# A minibinder against a bacterial quinol monooxygenase

A glutamate lies on a strand of this bacterial quinol monooxygenase, with aromatic and leucine side chains for neighbors. The site around it takes in strands, helices and a loop, and the binder is a helical protein of 91 residues. Every complex here is a computer model, and every binding outcome is a prediction, not a measurement.

Target sequence: MMRRVKPAMGALTLAAFMLAVGAGRQARALTVPDKPIVRIAEVEIDPAQIEEYKTYLREEIAASVAREPGVLSLSAVAIAGQPASIRLLEVYASDAAYQAHLRTPHFLKYKQGTADMVRSLRLIETEPVMLCAKGGGSYC

Starting binder: DIEKDLLELFKGVGVGKNLAKEFFKKLKEKGISFKSKEFVKFLKDFLKRQYIGYYDLFYDFFKKHSPKLAKAFEEAIKNQPGYESFLKYIQ

Predicted structure:
Amino acid sequence: MMRRVKPAMGALTLAAFMLAVGAGRQARALTVPDKPIVRIAEVEIDPAQIEEYKTYLREEIAASVAREPGVLSLSAVAIAGQPASIRLLEVYASDAAYQAHLRTPHFLKYKQGTADMVRSLRLIETEPVMLCAKGGGSYC
Amino acid sequence: DIEKDLLELFKGVGVGKNLAKEFFKKLKEKGISFKSKEFVKFLKDFLKRQYIGYYDLFYDFFKKHSPKLAKAFEEAIKNQPGYESFLKYIQ
């Protein structure tokens, strides 16, 4: 009865179907925010105050990512050889998430505490091409 | 005093002395009046560069000092990030 052994493939197909559906559901549950905000920030800091500025910035980034579900990613770097030239890539789930972020106590502490350290600030609106990281990511 | 109120508002939203000084210096160099549509555009472009999504606070500033320019400011931010949140706030 070779065809009845092949209906055992139907049971394996059902298990594979259930696993595939389960995996697909988890991926969708972890994924894509509607209408994300993706920005580059270019910040020039008073070189005499760069270390104090970075202390404020680390605290703000850590608090934002930990406390705000709508702050998907905040990454900050200094240009090599230009320690006071800070560049950020910022990803927010939505405009509403971004506006909420700007009103948080931890962002206001950073913004107000570093205000006189900032020599210039430029925000660049972007359209994401691809935003990937190990463990997945939006637009990957 | 319109300049004092704007400076206090800048401090409140985290625009520091260096950037505020440059703002007023450039405003004077360009001969832009606080009562002009050029000021509305100049302020809007500056706020865009400063992490300012508080358009409601600057709309209220215009309502207080130059009510006709409050309309011009609303039109100037219409196509900017933060406009939807601004509309919800002023409702």
């Amino acid at each position: 009865m070779m065809r009845r052994v092949k209906p055992a493939m139907g049971a394996l197909t059902l298990a594979a179907f259930m696993l595939a559906v389960g995996a697909g559901r988890q991926a969708r549950a972890l994924t894509v925010p509607d209408k994300p905000i993706v920005r580059i920030a270019e910040v020039e800091i008073d070189p005499a105050q760069i270390e104090e500025y970075k202390t404020y910035l680390r605290e703000e980034i850590a608090a934002s990512v930990a406390r705000e579900p709508g702050v998907l990613s905040l990454s900050a770097v200094a240009i090599a050889g230009q320690p006071a030239s800070i560049r950020l890539l910022e990803v927010y789930a939505s405009d509403a998430a971004y506006q909420a972020h700007l009103r948080t106590p931890h962002f206001l502490k950073y913004k107000q505490g570093t205000a006189d350290m900032v020599r210039s600030l430029r925000l660049i609106e972007t359209e994401p091409v691809m935003l990937c990281a190990k463990g997945g990511g939006s637009y990957c | 005093d319109i300049e004092k109120d704007l400076l206090e508002l800048f401090k409140g939203v985290g625009v520091g002395k260096n950037l505020a000084k440059e703002f007023f210096k450039k405003l004077k160099e360009k001969g832009i009046s606080f009562k002009s549509k050029e000021f509305v555009k100049f302020l809007k472009d500056f706020l865009k560069r400063q992490y300012i999504g508080y358009y409601d606070l600057f709309y209220d500033f215009f309502k207080k000092h130059s009510p006709k320019l409050a309309k011009a400011f609303e039109e100037a931010i219409k196509n900017q990030p933060g406009y939807e949140s601004f509309l919800k706030y002023i409702q």

Each design makes swaps in the reference, the best binder so far, and is compared with it. Swaps always refer to the binder.

## 1. G53D and D56L

Binder G53, in a loop, grazes target Q99, L102 and R103, while binder D56 forms a salt bridge with that arginine. Calculations indicate that the swaps disfavor complex formation, and they are dropped. No reliable arrangement emerges. Losing the bridge or crowding the loop could each be responsible.

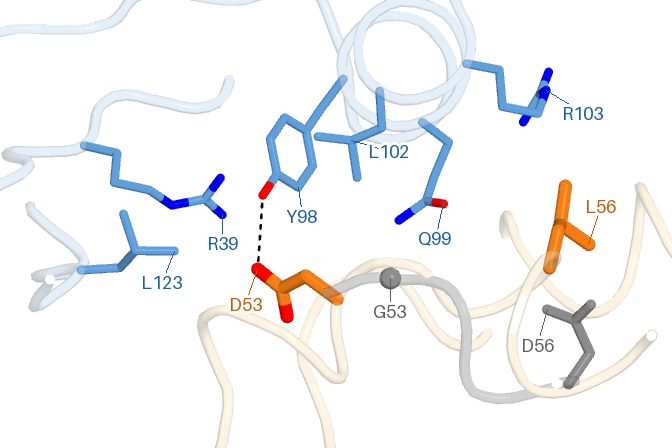
G53D and D56L near target Q99, L102 and R103, with old side chains gray, new ones orange and target residues blue. In every panel, a dashed line is a polar contact in that particular model; the discussion ignores those that don't recur across predictions.

## 2. N18M and E84Q

Binder N18, in helix 2, hydrogen-bonds to the backbone of target D116; binder E84 has no lasting contact. The predicted call is greatly reduced binding, so the reference stays. The model cannot place this binder with confidence. Methionine cannot reproduce the amide's hydrogen bond, but its share of the loss is unknown.

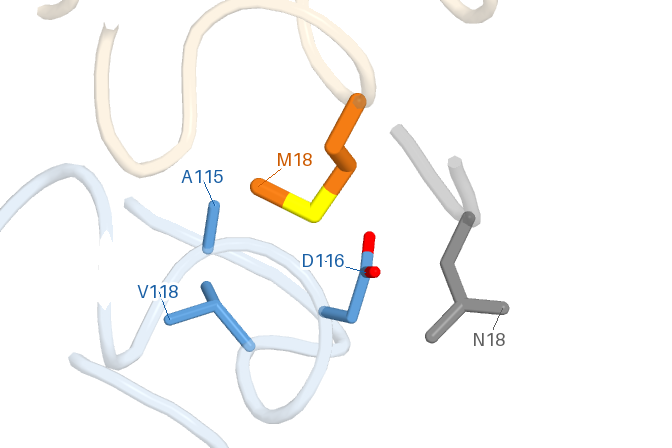
N18M overlaid on the reference pose, beside target A115, D116 and V118.

## 3. G14T and S85G

Binder G14, in a loop, brushes target K111, Q112 and A115. Binder S85 hydrogen-bonds to target D95 and rests against Q99. Following the swaps, predicted binding is much weaker, and neither is kept. The docking is uncertain. Threonine may strain the loop, while glycine removes a hydroxyl and may loosen helix 6.

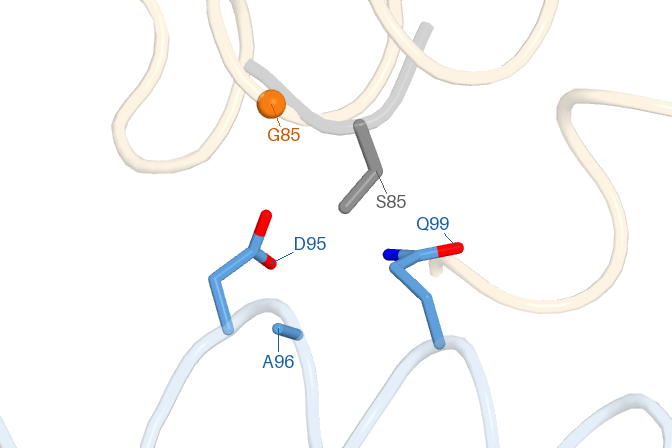
S85G overlaid on the reference pose, beside target D95, A96 and Q99.

## 4. Q50N

Binder Q50, in helix 3, lies against target L121 and hydrogen-bonds through its backbone to K111. Against the reference, Q50N is predicted to be about equivalent and is not adopted. The shorter amide touches target L121 and L123 but loses the K111 bond. As the binder resettles, its G53 bonds to target R103 and its P81 meets target E125, while its Y51 leaves target L123. Gains and losses apparently cancel.

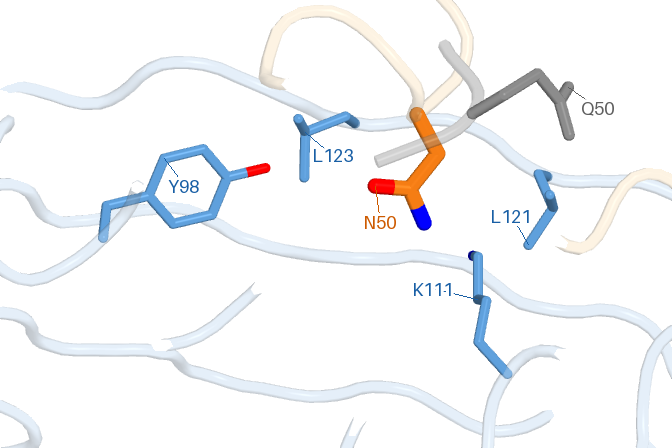
Q50N among target Y98, K111, L121 and L123.

## 5. R49E and P81I

Binder R49, in helix 3, skims the target strand from L121 to L123, and binder P81 lightly touches target R39 and D95. Calculations indicate that the pair strongly disfavors complex formation, so it is discarded. No dependable model results, and the faint original contacts do not explain why.

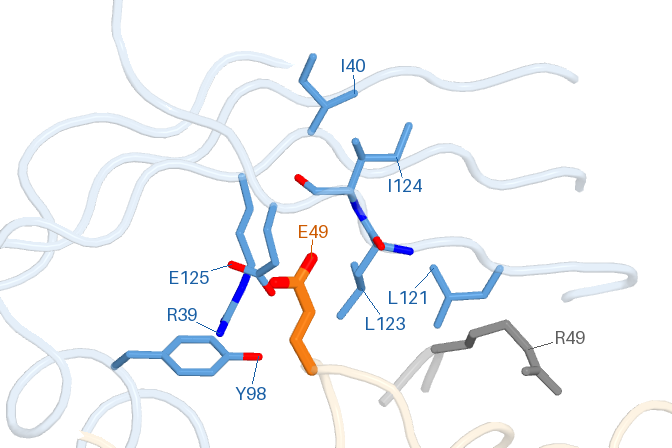
R49E overlaid on the reference pose, near target R39, L121, L123 and E125.

## 6. G14Q and R49W

Binder G14 sits lightly against target K111, Q112 and A115, and binder R49 against the strand around target R122. The prediction is a large drop in binding, and the reference stands. The complex is unresolved. Either a side chain in the glycine loop or a bulky indole by the strand might obstruct it.

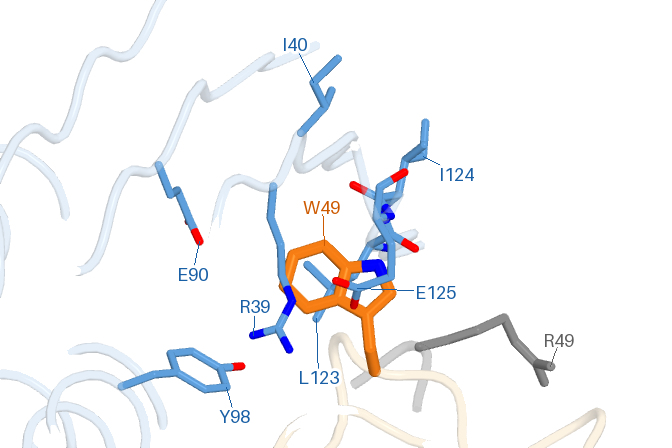
R49W overlaid on the reference pose, near target R39, E90, Y98 and L123.

## 7. V13D and V15L

Binder V13 just reaches target K111, and binder V15 just reaches target A115. With these swaps, the binder is expected to bind far more weakly, and both are dropped. Its placement is unreliable. The valines may support the binder's own fold, which a charge or a different shape could disturb.

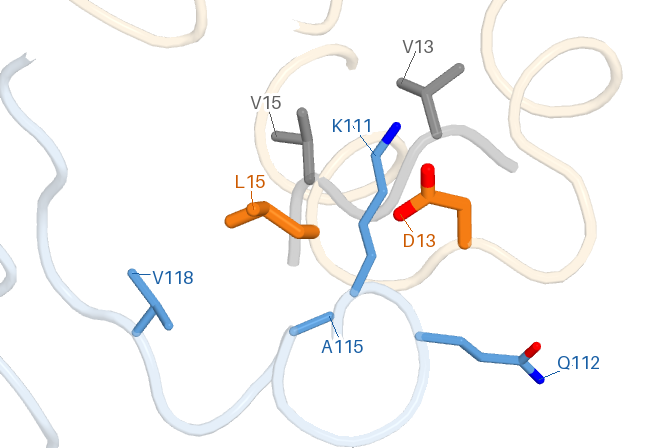
V13D and V15L near target K111, Q112, A115 and V118.

## 8. R49G and G82A

Binder R49 grazes target L121 to L123, while the backbone of binder G82 hydrogen-bonds to target D95. Relative to the reference, modelled binding is much weaker, so neither swap survives. No convincing complex forms. Glycine may destabilize helix 3, though a contribution from the alanine cannot be excluded.

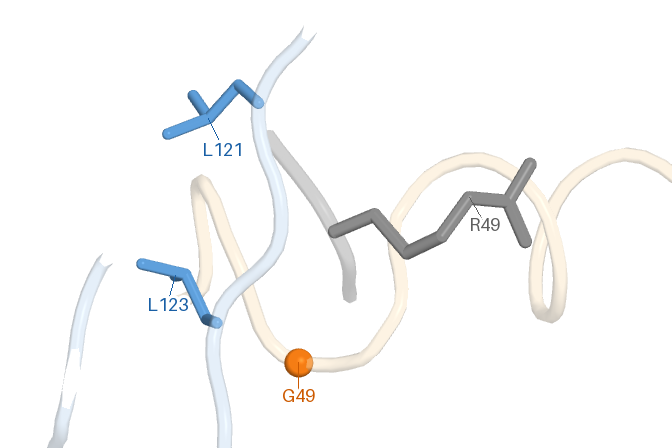
R49G overlaid on the reference pose, beside target L121 and L123.

## 9. G14A and E84K

Binder G14 borders target K111, Q112 and A115; binder E84 makes no regular contact. Calculations indicate that the swaps strongly disfavor association, and they are set aside. The docking is again doubtful. Threonine, glutamine and alanine at binder position 14 all accompany large losses, suggesting that the loop needs glycine, although each comes with a second swap.

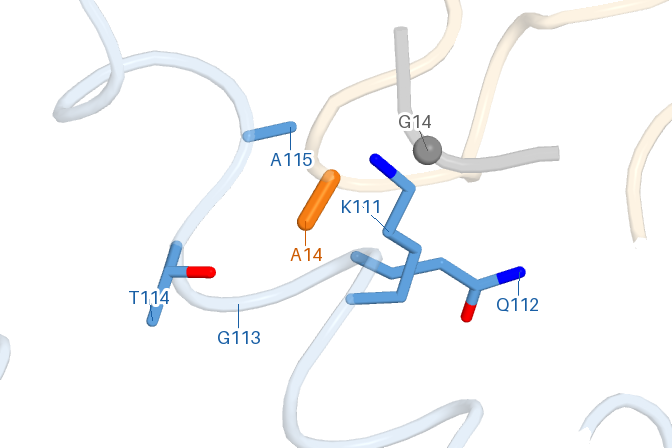
G14A overlaid on the reference pose, beside target K111 through A115.

## 10. K11N and K17P

Binder K11 brushes target Q112. Binder K17 leans on target D116 and hydrogen-bonds to it through the backbone. The predicted call is sharply reduced binding, leaving the reference unchanged. No trustworthy arrangement appears. Proline has no backbone NH to donate, a plausible cause that this pair does not isolate.

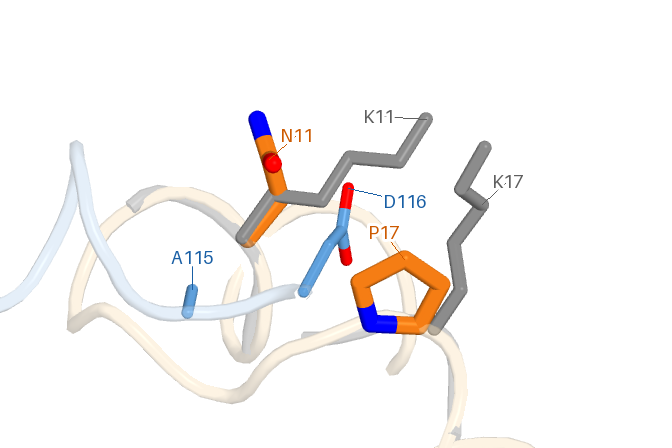
K11N and K17P overlaid on the reference pose, near target A115 and D116.

## 11. Y51K

Binder Y51, in a loop, contacts target A41, E90, L121 and L123, and hydrogen-bonds to the glutamate. Following Y51K, predicted binding is much stronger, and this design becomes the reference.

The lysine forms a salt bridge with target E90 and lies against Y98, L102, F107, L121 and L123. It probably suits this pocket because its methylene chain fits the hydrophobic lining while its charged tip pairs with the acid. Nearby, binder G53 gains a backbone bond to target R103. Binder Y54 moves its hydrogen bond from the backbone of target L102 to that of R103 and reaches L108. Binder Q50 loses contact with target L121, as does binder S85 with target Q99.

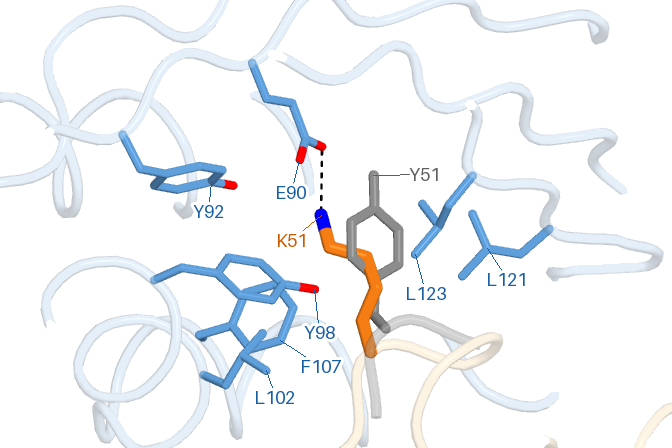
Y51K among target E90, Y98, L102, F107, L121 and L123.

## 12. L19Q and G82P

Binder L19 now skims target V118 to S120, and binder G82 skims target Q99. Compared with the reference, predicted binding is about the same, and the swaps are not retained. The glutamine hydrogen-bonds to the backbone of target V118 and R119, and the proline rests on Q99. The new bonds may merely replace bonds to water.

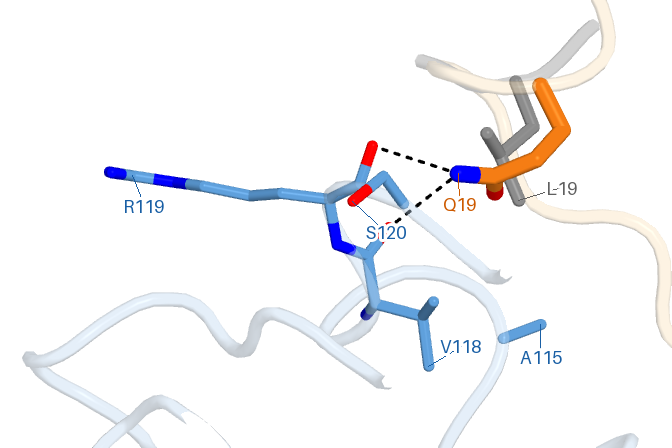
L19Q beside target A115, V118, R119 and S120.

## 13. Q50P and Y89F

The backbone of binder Q50 bonds to target K111, while binder Y89 has no persistent contact. Calculations indicate that the pair strongly disfavors the complex, so it is dropped. The binder cannot be reliably placed. Since Q50N gives up the K111 bond without net cost, distortion of helix 3 by proline seems a likelier cause, though Y89F may contribute.

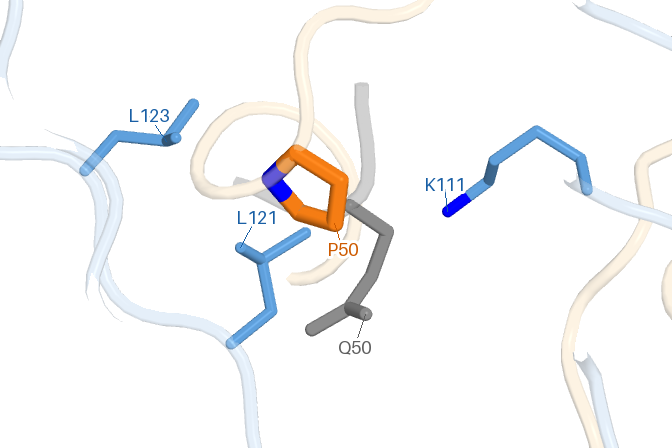
Q50P overlaid on the reference pose, near target K111, L121 and L123.

## 14. N18F and P81L

In this reference, binder N18 has no stable contact and binder P81 rests on target D95. The predicted call is enhanced binding, and both swaps enter the reference. The binder repositions, with the phenylalanine lying across target D116, V118 and R119 and the leucine only grazing D95. A flat ring covering this loop and strand edge plausibly explains the gain, but neither swap is tested alone.

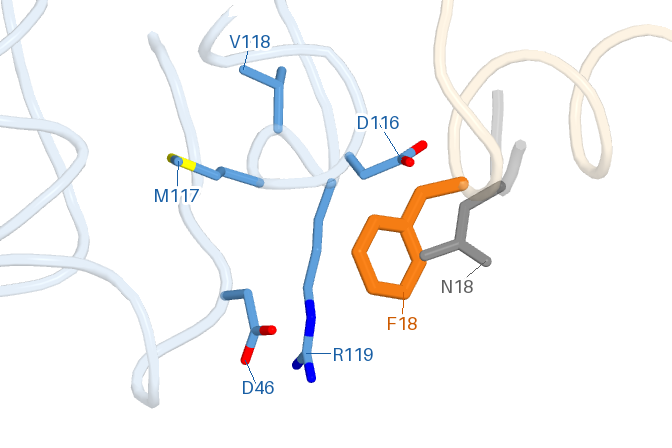
N18F against target D46, D116, M117, V118 and R119.

## 15. K51Y

Binder K51 pairs with target E90 inside the hydrophobic pocket. With tyrosine restored, the binder is expected to bind more weakly, so lysine stays. The complex adjusts, and the ring keeps the hydrophobic contacts, adds target K111 and hydrogen-bonds to E90. With the pocket still occupied, the loss points to the missing charge pair.

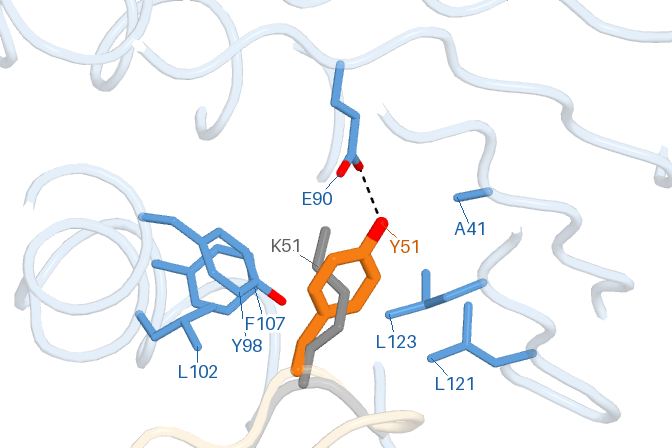
K51Y among target A41, E90, Y98, L102, F107, L121 and L123.

## 16. Y55H

Binder Y55, in helix 4, only brushes target Q99. Against the reference, Y55H is predicted to be weaker and is not kept. The histidine makes no lasting contact, and as the binder moves, its G53 and Y89 both lose hold of target R103. The tyrosine may therefore brace the binder so that other residues can reach the target.

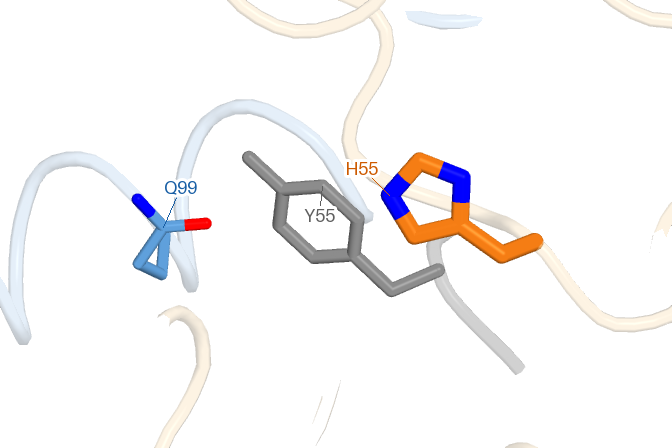
Y55H near target Q99.

## 17. V13T and G53L

Binder V13 grazes target L108 and K111, and the backbone of binder G53 bonds to target R103. Calculations indicate that these swaps strongly disfavor complex formation, and the reference holds. No credible docking emerges. As with G53D, a side chain may crowd the target helix, but V13T could also weaken the binder's core.

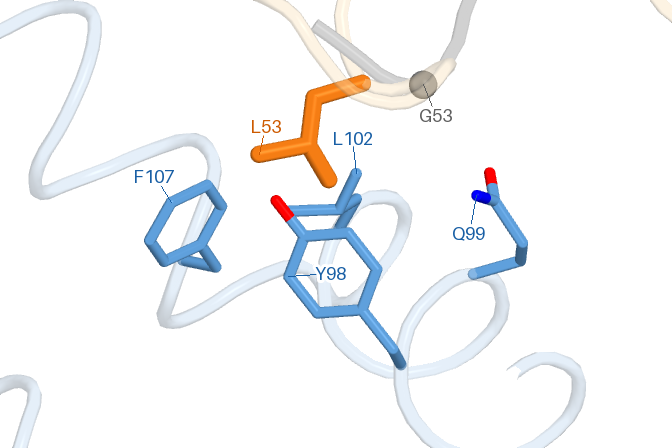
G53L overlaid on the reference pose, near target Y98, Q99, L102 and F107.

## 18. G12S and R49E

The backbone of binder G12 bonds to target Q112, and binder R49 lightly touches target L121 and L123. The prediction is improved binding, and the pair joins the reference.

In a slightly different arrangement of contacts, the binder shifts while the serine preserves the Q112 bond. The glutamate lies against target R122 and hydrogen-bonds to the backbone of L123, and binder Q50 gains a bond to the backbone of target L121. An acid plausibly suits this arginine-bearing strand, though credit cannot be divided between the swaps. R49E also appears in the large predicted loss of design 5, so its partner swap or the surrounding sequence seems to matter.

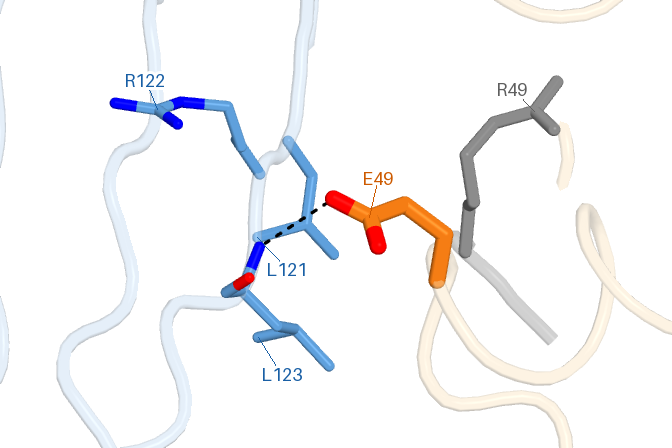
R49E beside target L121, R122 and L123.

## 19. L19R and K51Y

Binder L19 rests on target S120, and binder K51 bridges to target E90. Following the swaps, predicted binding is far weaker, and both are discarded.

The arginine touches target S120 and L121 but brings its positive charge near K111. The binder moves, leaving the tyrosine without a stable contact. Binder E49 loses the target strand, and binder Q50 its bond to target K111. In exchange, binder K11 meets target A115 and forms a salt bridge with D116, and binder G16 makes a backbone bond with target A115. Repulsion probably compounds the loss of the E90 bridge.

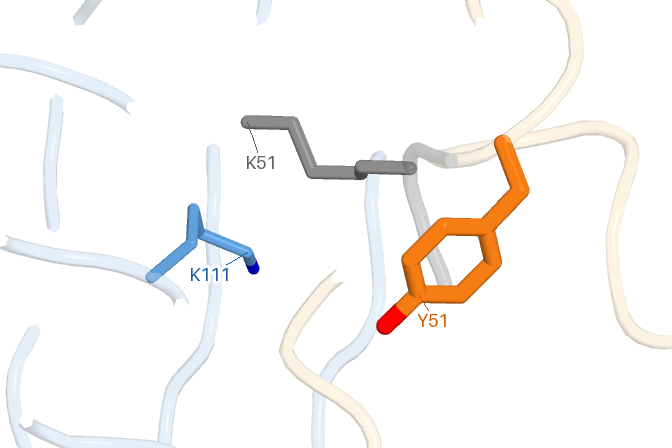
K51Y, with the previous binder overlaid on the new pose and target K111 drawn.

## What the target asks of a binder

The best design is design 18, which carries G12S, N18F, R49E, Y51K and P81L. Its modelled interface is confident, and it is predicted to bind far better than the starting binder.

Final binder: DIEKDLLELFKSVGVGKFLAKEFFKKLKEKGISFKSKEFVKFLKDFLKEQKIGYYDLFYDFFKKHSPKLAKAFEEAIKNQLGYESFLKYIQ

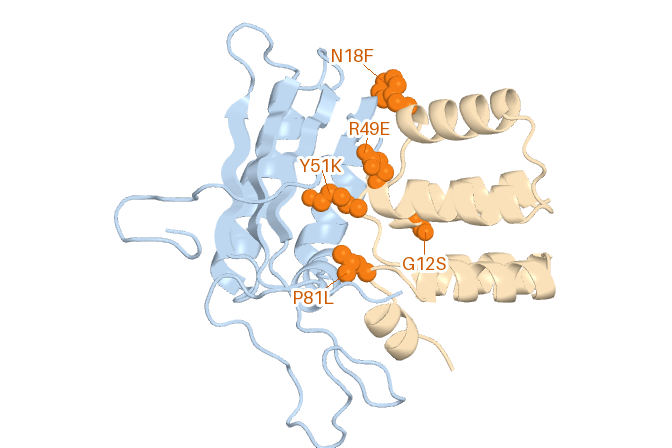
The final complex, with the target pale blue, the binder pale orange and the side chains that differ from the start as orange spheres.

The predictions most clearly favor lysine at binder position 51, reaching target E90 through the pocket of Y98, L102, F107, L121 and L123. With less certainty, because the swaps come in pairs, they favor an aromatic ring at binder position 18 over the target's D116 to R119 stretch, and glutamate at binder position 49 beside target R122.

Around these, binder G53, Y54, D56 and Y89 gather at target R103, offering a backbone bond, aromatic surfaces and a countercharge. The backbones of binder S12, K17, Q50 and G82 bond to target Q112, D116, K111 and D95, respectively.

The predictions favor keeping tyrosine at binder position 55 and, more tentatively, glycine at 14 and 53 and valine at 13. They argue against tyrosine at binder position 51 and, from paired swaps only, against proline at 17 or 50 and a positive charge at 19, close to target K111.